# Design review: a nanobody against the methyltransferase RsmD

The target was RsmD, the 16S rRNA (guanine(966)-N(2))-methyltransferase of Mycoplasmopsis synoviae.

Target sequence: MLRVIAGKYRNRKVNQPSKETTRSTIEKIREAIFSSIAFKLPDKSFLDLFSGSGIWSIEASSRGASQVVGIEKDRKAYKIILENINSIKIDNISIKNIDAMEFIKNNTMVFDFIFIDPPFIRYDYINDSLKFIQENKSLNEDGEIILHTDDYRQVVVPEKLKIYKEKRYGKKFIYFIVWK

The binder was a 126-residue nanobody, starting from: QVQLVESGGGLVQAGGSLRLSCAASGRTRRIRAMGWFRQAPGKEREIVGAIRWIVGIAYYADSVRGRVTISRDYAQNTVYLQMNSLKPEDTAVYYCAAGRGGASRSLYRASSYDYWGQGTQVTVSS

The two are predicted to dock like this:
Amino acid sequence: MLRVIAGKYRNRKVNQPSKETTRSTIEKIREAIFSSIAFKLPDKSFLDLFSGSGIWSIEASSRGASQVVGIEKDRKAYKIILENINSIKIDNISIKNIDAMEFIKNNTMVFDFIFIDPPFIRYDYINDSLKFIQENKSLNEDGEIILHTDDYRQVVVPEKLKIYKEKRYGKKFIYFIVWK
Amino acid sequence: QVQLVESGGGLVQAGGSLRLSCAASGRTRRIRAMGWFRQAPGKEREIVGAIRWIVGIAYYADSVRGRVTISRDYAQNTVYLQMNSLKPEDTAVYYCAAGRGGASRSLYRASSYDYWGQGTQVTVSS
Repeated sequence: MLRVIAGKYRNRKVNQPSKETTRSTIEKIREAIFSSIAFKLPDKSFLDLFSGSGIWSIEASSRGASQVVGIEKDRKAYKIILENINSIKIDNISIKNIDAMEFIKNNTMVFDFIFIDPPFIRYDYINDSLKFIQENKSLNEDGEIILHTDDYRQVVVPEKLKIYKEKRYGKKFIYFIVWK
Repeated sequence: QVQLVESGGGLVQAGGSLRLSCAASGRTRRIRAMGWFRQAPGKEREIVGAIRWIVGIAYYADSVRGRVTISRDYAQNTVYLQMNSLKPEDTAVYYCAAGRGGASRSLYRASSYDYWGQGTQVTVSS
């Protein structure tokens, strides 16, 4: 079980799709990310590209994002996310049951924040997502991509994007990526 | 610089239906919400409903709930207002508006919208 850390849904509990161990590191990383963007996030749009439990989508809404889109291809996980959203009565999150790579490859929407945290070892998903975001201009002019990875050496940032901030938590790396 | 053009207004008999459209052009990438407002003669402009542009979730004034539907076509930069079971008191000029969005309460306020269309007349005859 996960917990919303801050905002209007603070301390609400979120059911996980799997029985993976709850990690205090994950909460610490979530707090670090949202603290870093706290000033910018209100009234902005947020894409949770590999939604999983939906906790990133829910935290973003809780902290003032005006519109949140989450992507989750696993039908069981998707239904659990919807149940959590309905039980909390969140009115500004749309979860799509579609493959994340299919979504981002064909995306015509423009987001202020894009969160990328794919399944472990899928560094190809990271690199392809960054490439599609650049090609389709899925990121707003003033927007930021937030990337979570356990191996920074695998990340290839496309020509028109740049990393402007990095945070490290043990073996976990958070990159903040913007247009050049 | 966003330009909004409404269409679909006209004369309709009470009990009838009408669909309004509003096409946005210009710098539309910053649009986060679109709203429908109306102004009857001698009255102040009032909200009909609004839609959050990215997620496509619509919100309605209590006075029209159940009788109207707002939808949007993101690719065409167009918002629609479907009105059913029309009454003479629905007679008004209907305005399309675009803005930043924000909290659900702010979607109902005209001051939350930066761009406005010129309006389209809807007349409901008894």

The site combined target strand residues, including Q67, V68 and S94, with loops carrying D43, S66, D91, N92, T108 to D112, K137 and L139 to D142. Numbering is sequential along each chain and follows no antibody scheme. All structures and binding outcomes here were computed rather than measured.

Initially, the binder's CDR2 lay against target Q67, N92 and F111. In CDR1, R30 formed salt bridges with target E141 and D142, and R32 with target D112. Each variant was compared with its parent, the best design at that point.

## 1. G102->Y

Adding G102->Y was predicted to leave binding about the same. This CDR3 glycine had grazed target D43 and S66, and tyrosine only brushed the former, so the ring found no substantial packing. Binder Y59 also lost its hydrogen bond to the target D91 backbone. The parent was kept.

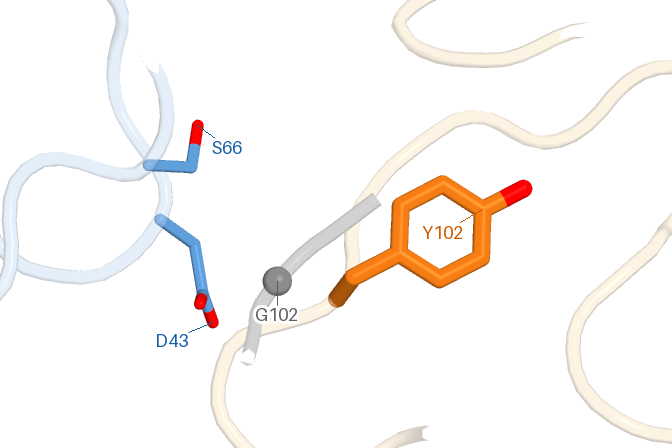
G102->Y, with the old residue in gray, the new in orange and target D43 and S66 in blue. Dashes in these pictures mark polar contacts in a single prediction; the discussion ignores those that don't recur across predictions.

## 2. R52->S, I54->T, Y59->H

Grafting R52->S, I54->T and Y59->H onto the parent loosened its predicted grip. In CDR2, R52 and Y59 had hydrogen-bonded to the target backbone at S66 and D91, while I54 rested against target Q67 and F111. The variant could not be placed reliably and was dropped. Smaller side chains may have given up packing, but no single substitution could be blamed.

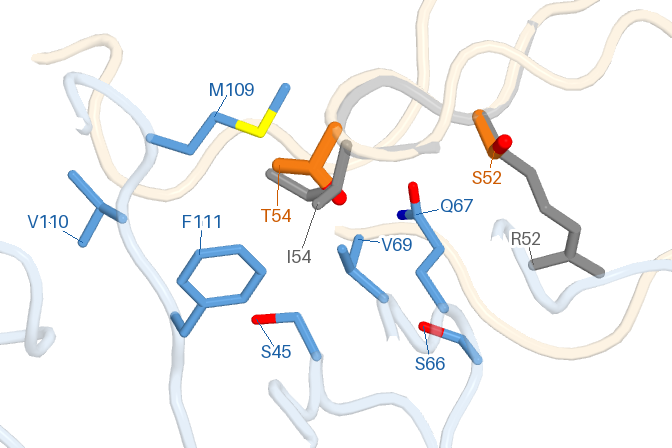
I54->T and R52->S, overlaid on the parent's pose, near target S66, Q67 and F111.

## 3. R52->L, I57->K, A103->L

Relative to the parent, R52->L, I57->K and A103->L strengthened the modelled association. L52 gave up arginine's hydrogen bond but still lay against target Q67 and N92. Binder position 57 moved its contact from target N92 to D91, a plausible partner for lysine's positive charge. In CDR3, A103 had only skimmed target D43, whereas leucine reached target N92. Their separate contributions were unresolved, and all three were carried forward.

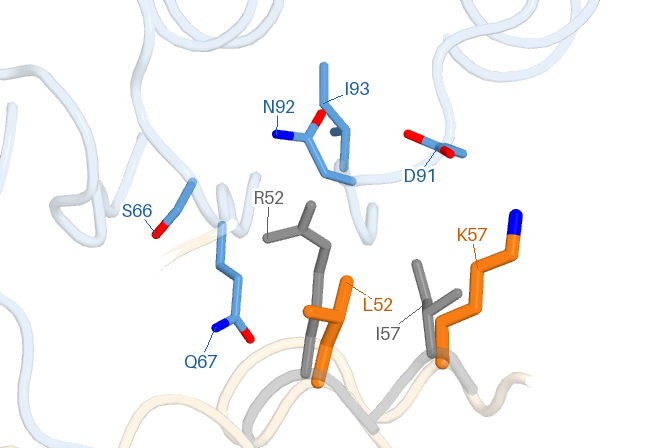
R52->L and I57->K beside target S66, Q67, D91 and N92.

## 4. R29->K, R32->Q, Y59->N

With R29->K, R32->Q and Y59->N, the expected result was essentially no change in binding. K29 lost arginine's contacts with target V110, K137 and L139, and N59 lost a marginal contact with target D91. Q32 traded the salt bridge to target D112 for a hydrogen bond to target S66, keeping its backbone bond to target Q67. The lost contacts thus appeared dispensable or compensated. The parent stayed.

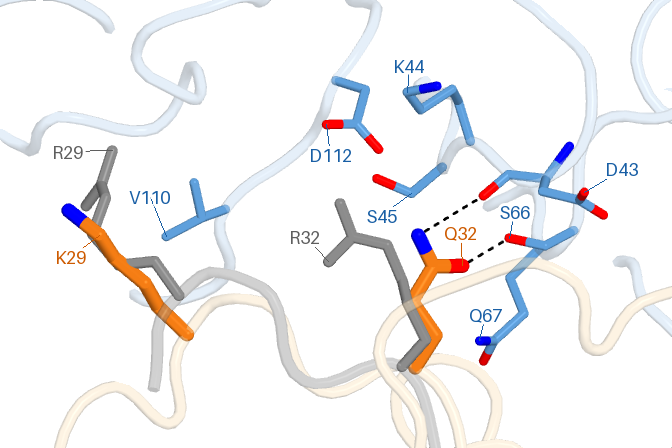
R32->Q and R29->K near target S66, Q67, V110 and D112.

## 5. I54->H, V55->N, Y59->R

Adding I54->H, V55->N and Y59->R was predicted to make binding far weaker. Binder I54 and V55 had both bonded to target Q67 through their backbones, while their side chains covered target Q67, F111 and S94. Binder Y59 had been peripheral. No dependable pose emerged, and the variant was discarded. Making two packed, nonpolar side chains polar was a plausible cause.

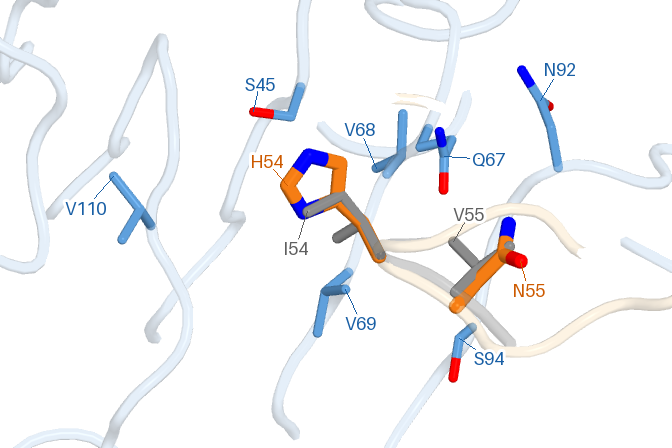
V55->N and I54->H, overlaid on the parent's pose, near target Q67, V68 and S94.

## 6. L52->F

Grafting L52->F alone onto the parent greatly loosened its computed grip. Leucine had fitted against target Q67 and N92, whereas phenylalanine left the binder without a trustworthy placement. The larger, rigid ring may have suited that space poorly. Leucine was retained.

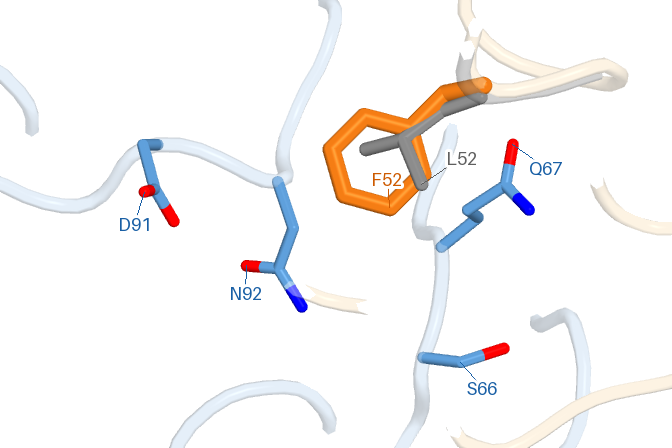
L52->F beside target S66, Q67, D91 and N92.

## 7. V55->T

Relative to the parent, V55->T sharply weakened the predicted association. Valine had nestled against target Q67 and S94, and the variant's pose was too uncertain to assign contacts. Threonine is nearly valine's shape, with a hydroxyl replacing one methyl, which suggested that this position needed a nonpolar surface. The substitution was dropped.

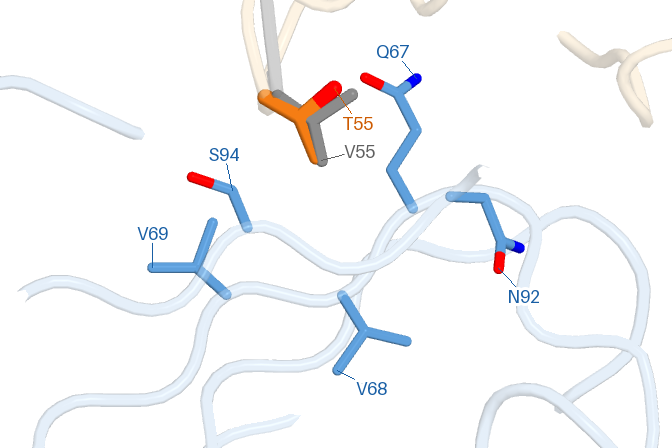
V55->T beside target Q67, V68, N92 and S94.

## 8. G101->S

When the binder took on G101->S, the result was a large predicted improvement in binding. Glycine had made no lasting contact, but serine hydrogen-bonded to target D43, and binder L103 settled against the same residue. A small hydroxyl donor suits a carboxylate and probably helped anchor CDR3. This variant became the parent.

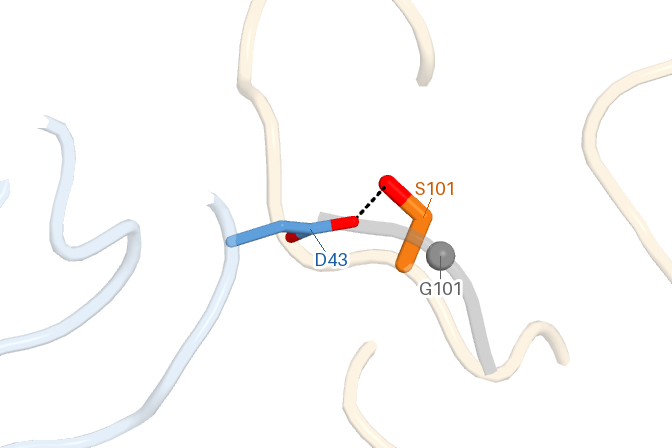
G101->S beside target D43.

## 9. R30->S, L52->N, S101->E

Adding R30->S, L52->N and S101->E was expected to make binding much weaker. S30 lost the salt bridges to target E141 and D142, while N52 still touched target Q67. E101 replaced serine's hydrogen bond with a negative charge close to target D43, and binder G102 now bonded to that residue's backbone. Lost attraction and added repulsion could both have contributed. The parent was kept.

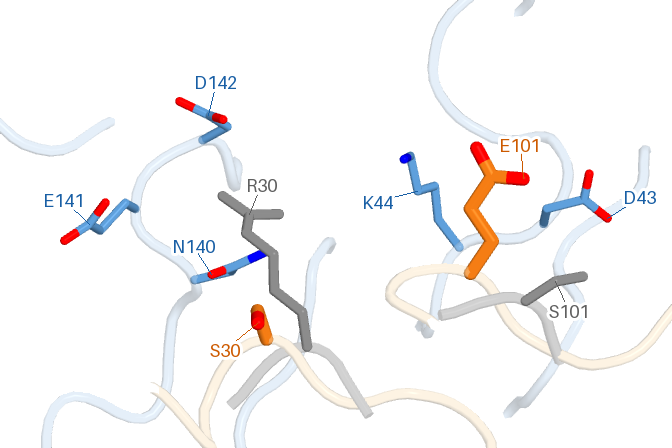
S101->E and R30->S near target D43, E141 and D142.

## 10. R32->G, S101->Y, L103->V

Grafting on R32->G, S101->Y and L103->V greatly loosened the modelled grip. G32 kept its backbone bond to target Q67 but lost the salt bridge to target D112, and Y101 made only glancing contacts. Binder positions 101 and 102 both lost their hydrogen bonds to target D43. New links from binder V103 to target D43 and binder R30 to target D112 apparently did not compensate. The variant was set aside.

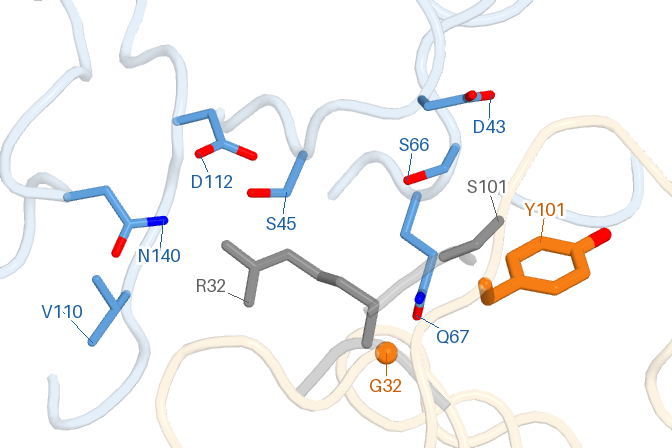
R32->G and S101->Y near target D43, S66, Q67 and D112.

## 11. R30->E, I54->Y, S101->D

Against the parent, R30->E, I54->Y and S101->D severely weakened the computed association. Y54 widened its packing to target S45 and M109 and hydrogen-bonded to the target V110 backbone. However, E30 and D101 held no stable contacts, consistent with repulsion from the acidic loops, and binder R32 lost its salt bridge. Extra contacts at one position did not rescue the combination, which was dropped.

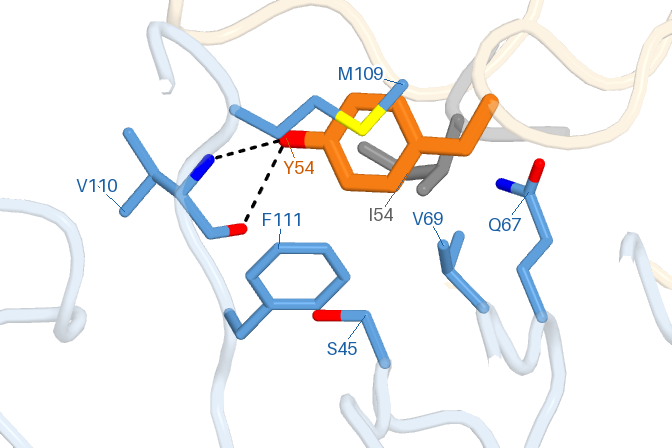
I54->Y among target S45, Q67, M109, V110 and F111.

## 12. I54->L, S101->G, S106->L

With I54->L, S101->G and S106->L, the predicted result was a loss of binding strength. L54 kept isoleucine's contacts and added target M109, while binder position 106 stayed unengaged. Reverting to G101 removed serine's hydrogen bond to target D43, a likely cause given variant 8, although binder R30 also lost its bridge to target D142. The parent stood.

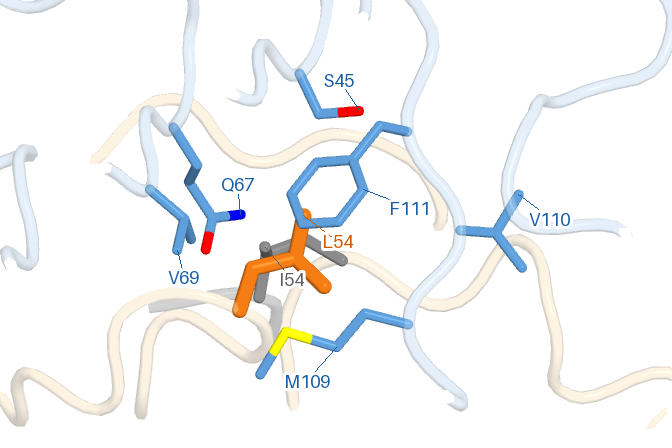
I54->L beside target Q67, M109 and F111.

## 13. R30->T, S101->K, G102->L

Adding R30->T, S101->K and G102->L made predicted binding far weaker. T30 lost arginine's salt bridges, and K101 and L102 merely grazed target D43, to which their predecessors had hydrogen-bonded. Lysine formed no salt bridge there despite its complementary charge, suggesting that fit mattered too. None was retained.

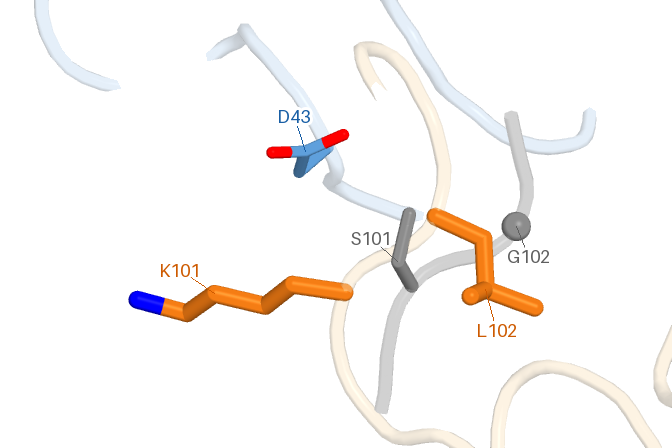
G102->L and S101->K beside target D43, with the parent overlaid on the variant's pose.

## 14. V55->I, S106->K, S111->E

Grafting V55->I, S106->K and S111->E onto the parent improved its modelled grip. I55 preserved valine's contacts and extended to target N92, and binder K57 gained a hydrogen bond to the target D91 backbone. Binder positions 106 and 111 had no persistent contact before or after. Fuller nonpolar packing was a plausible explanation, though indirect CDR3 effects could not be excluded. All three were carried forward.

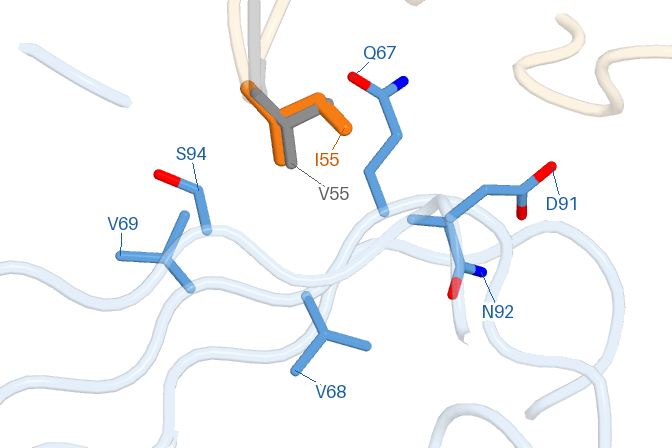
V55->I beside target Q67, D91, N92 and S94.

## 15. R30->L, K57->D, S101->Y

Relative to the new parent, R30->L, K57->D and S101->Y greatly weakened the predicted association. L30 lost the bridge to target D142, and D57 lost the hydrogen bond to target D91, whose charge it now shared. Y101 leaned on target D43, but neither it nor binder G102 hydrogen-bonded there. These combined polar losses probably explained the decline, and the variant was discarded.

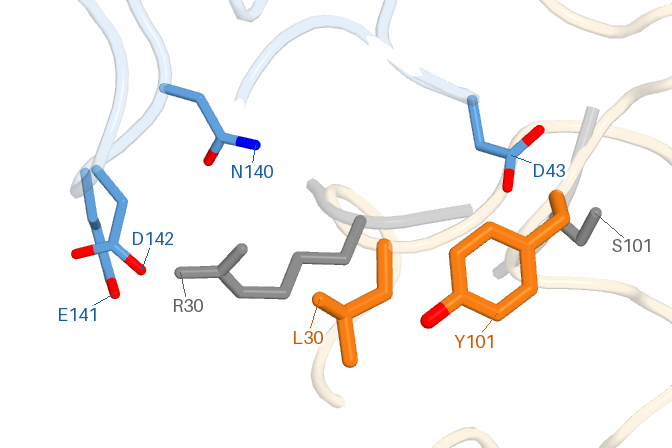
R30->L and S101->Y near target D43, E141 and D142.

## 16. L52->F

When this parent took on L52->F, the expected result was weaker binding. Phenylalanine lay against target Q67 just as leucine had, so the contacts did not explain the loss. The direction matched variant 6, though the penalty was smaller, and leucine stayed.

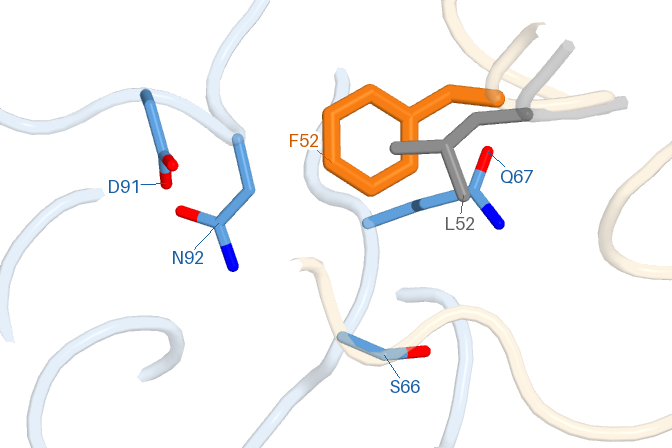
L52->F near target S66, Q67, D91 and N92.

## The best design and what the target favored

Variant 14 was the best overall: QVQLVESGGGLVQAGGSLRLSCAASGRTRRIRAMGWFRQAPGKEREIVGAILWIIGKAYYADSVRGRVTISRDYAQNTVYLQMNSLKPEDTAVYYCAAGRSGLSRKLYRAESYDYWGQGTQVTVSS

It carried R52->L, V55->I, I57->K, G101->S, A103->L, S106->K and S111->E. It was predicted to bind far better than the starting design, with a confidently modelled interface.

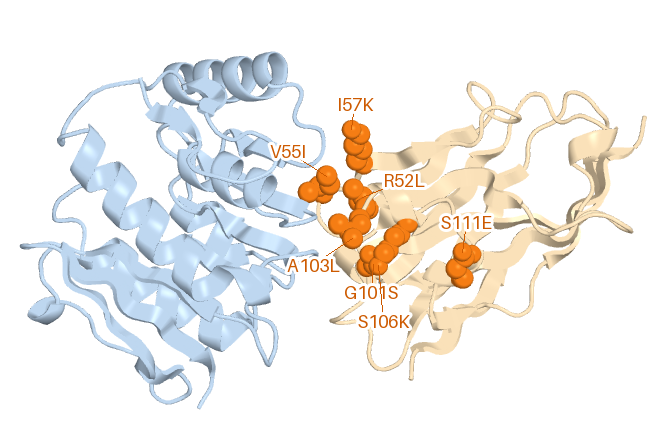
The final complex, with the target in pale blue, the binder in pale orange and side chains that differ from the start as orange spheres.

The predictions favored an interface centered on target Q67, held by backbone hydrogen bonds from binder positions 32 and 53 to 55 and surrounded by aliphatic L52, I54 and I55. At binder position 101 they favored serine, the only isolated gain, which joined the G102 backbone in bonding to target D43. The best design also paired binder R30 with target D142 and binder K57 with target D91, although neither position was tested alone. Binder L103 and the untested framework Y74 added packing, while R29, R32 and Y59 tolerated one joint replacement.

The predictions argued most directly against phenylalanine at binder position 52 and polar threonine at 55. Combined substitutions also suggested avoiding polar residues at 54, removal of R30, anything larger than serine at 101, and negative charges facing the target's acidic loops.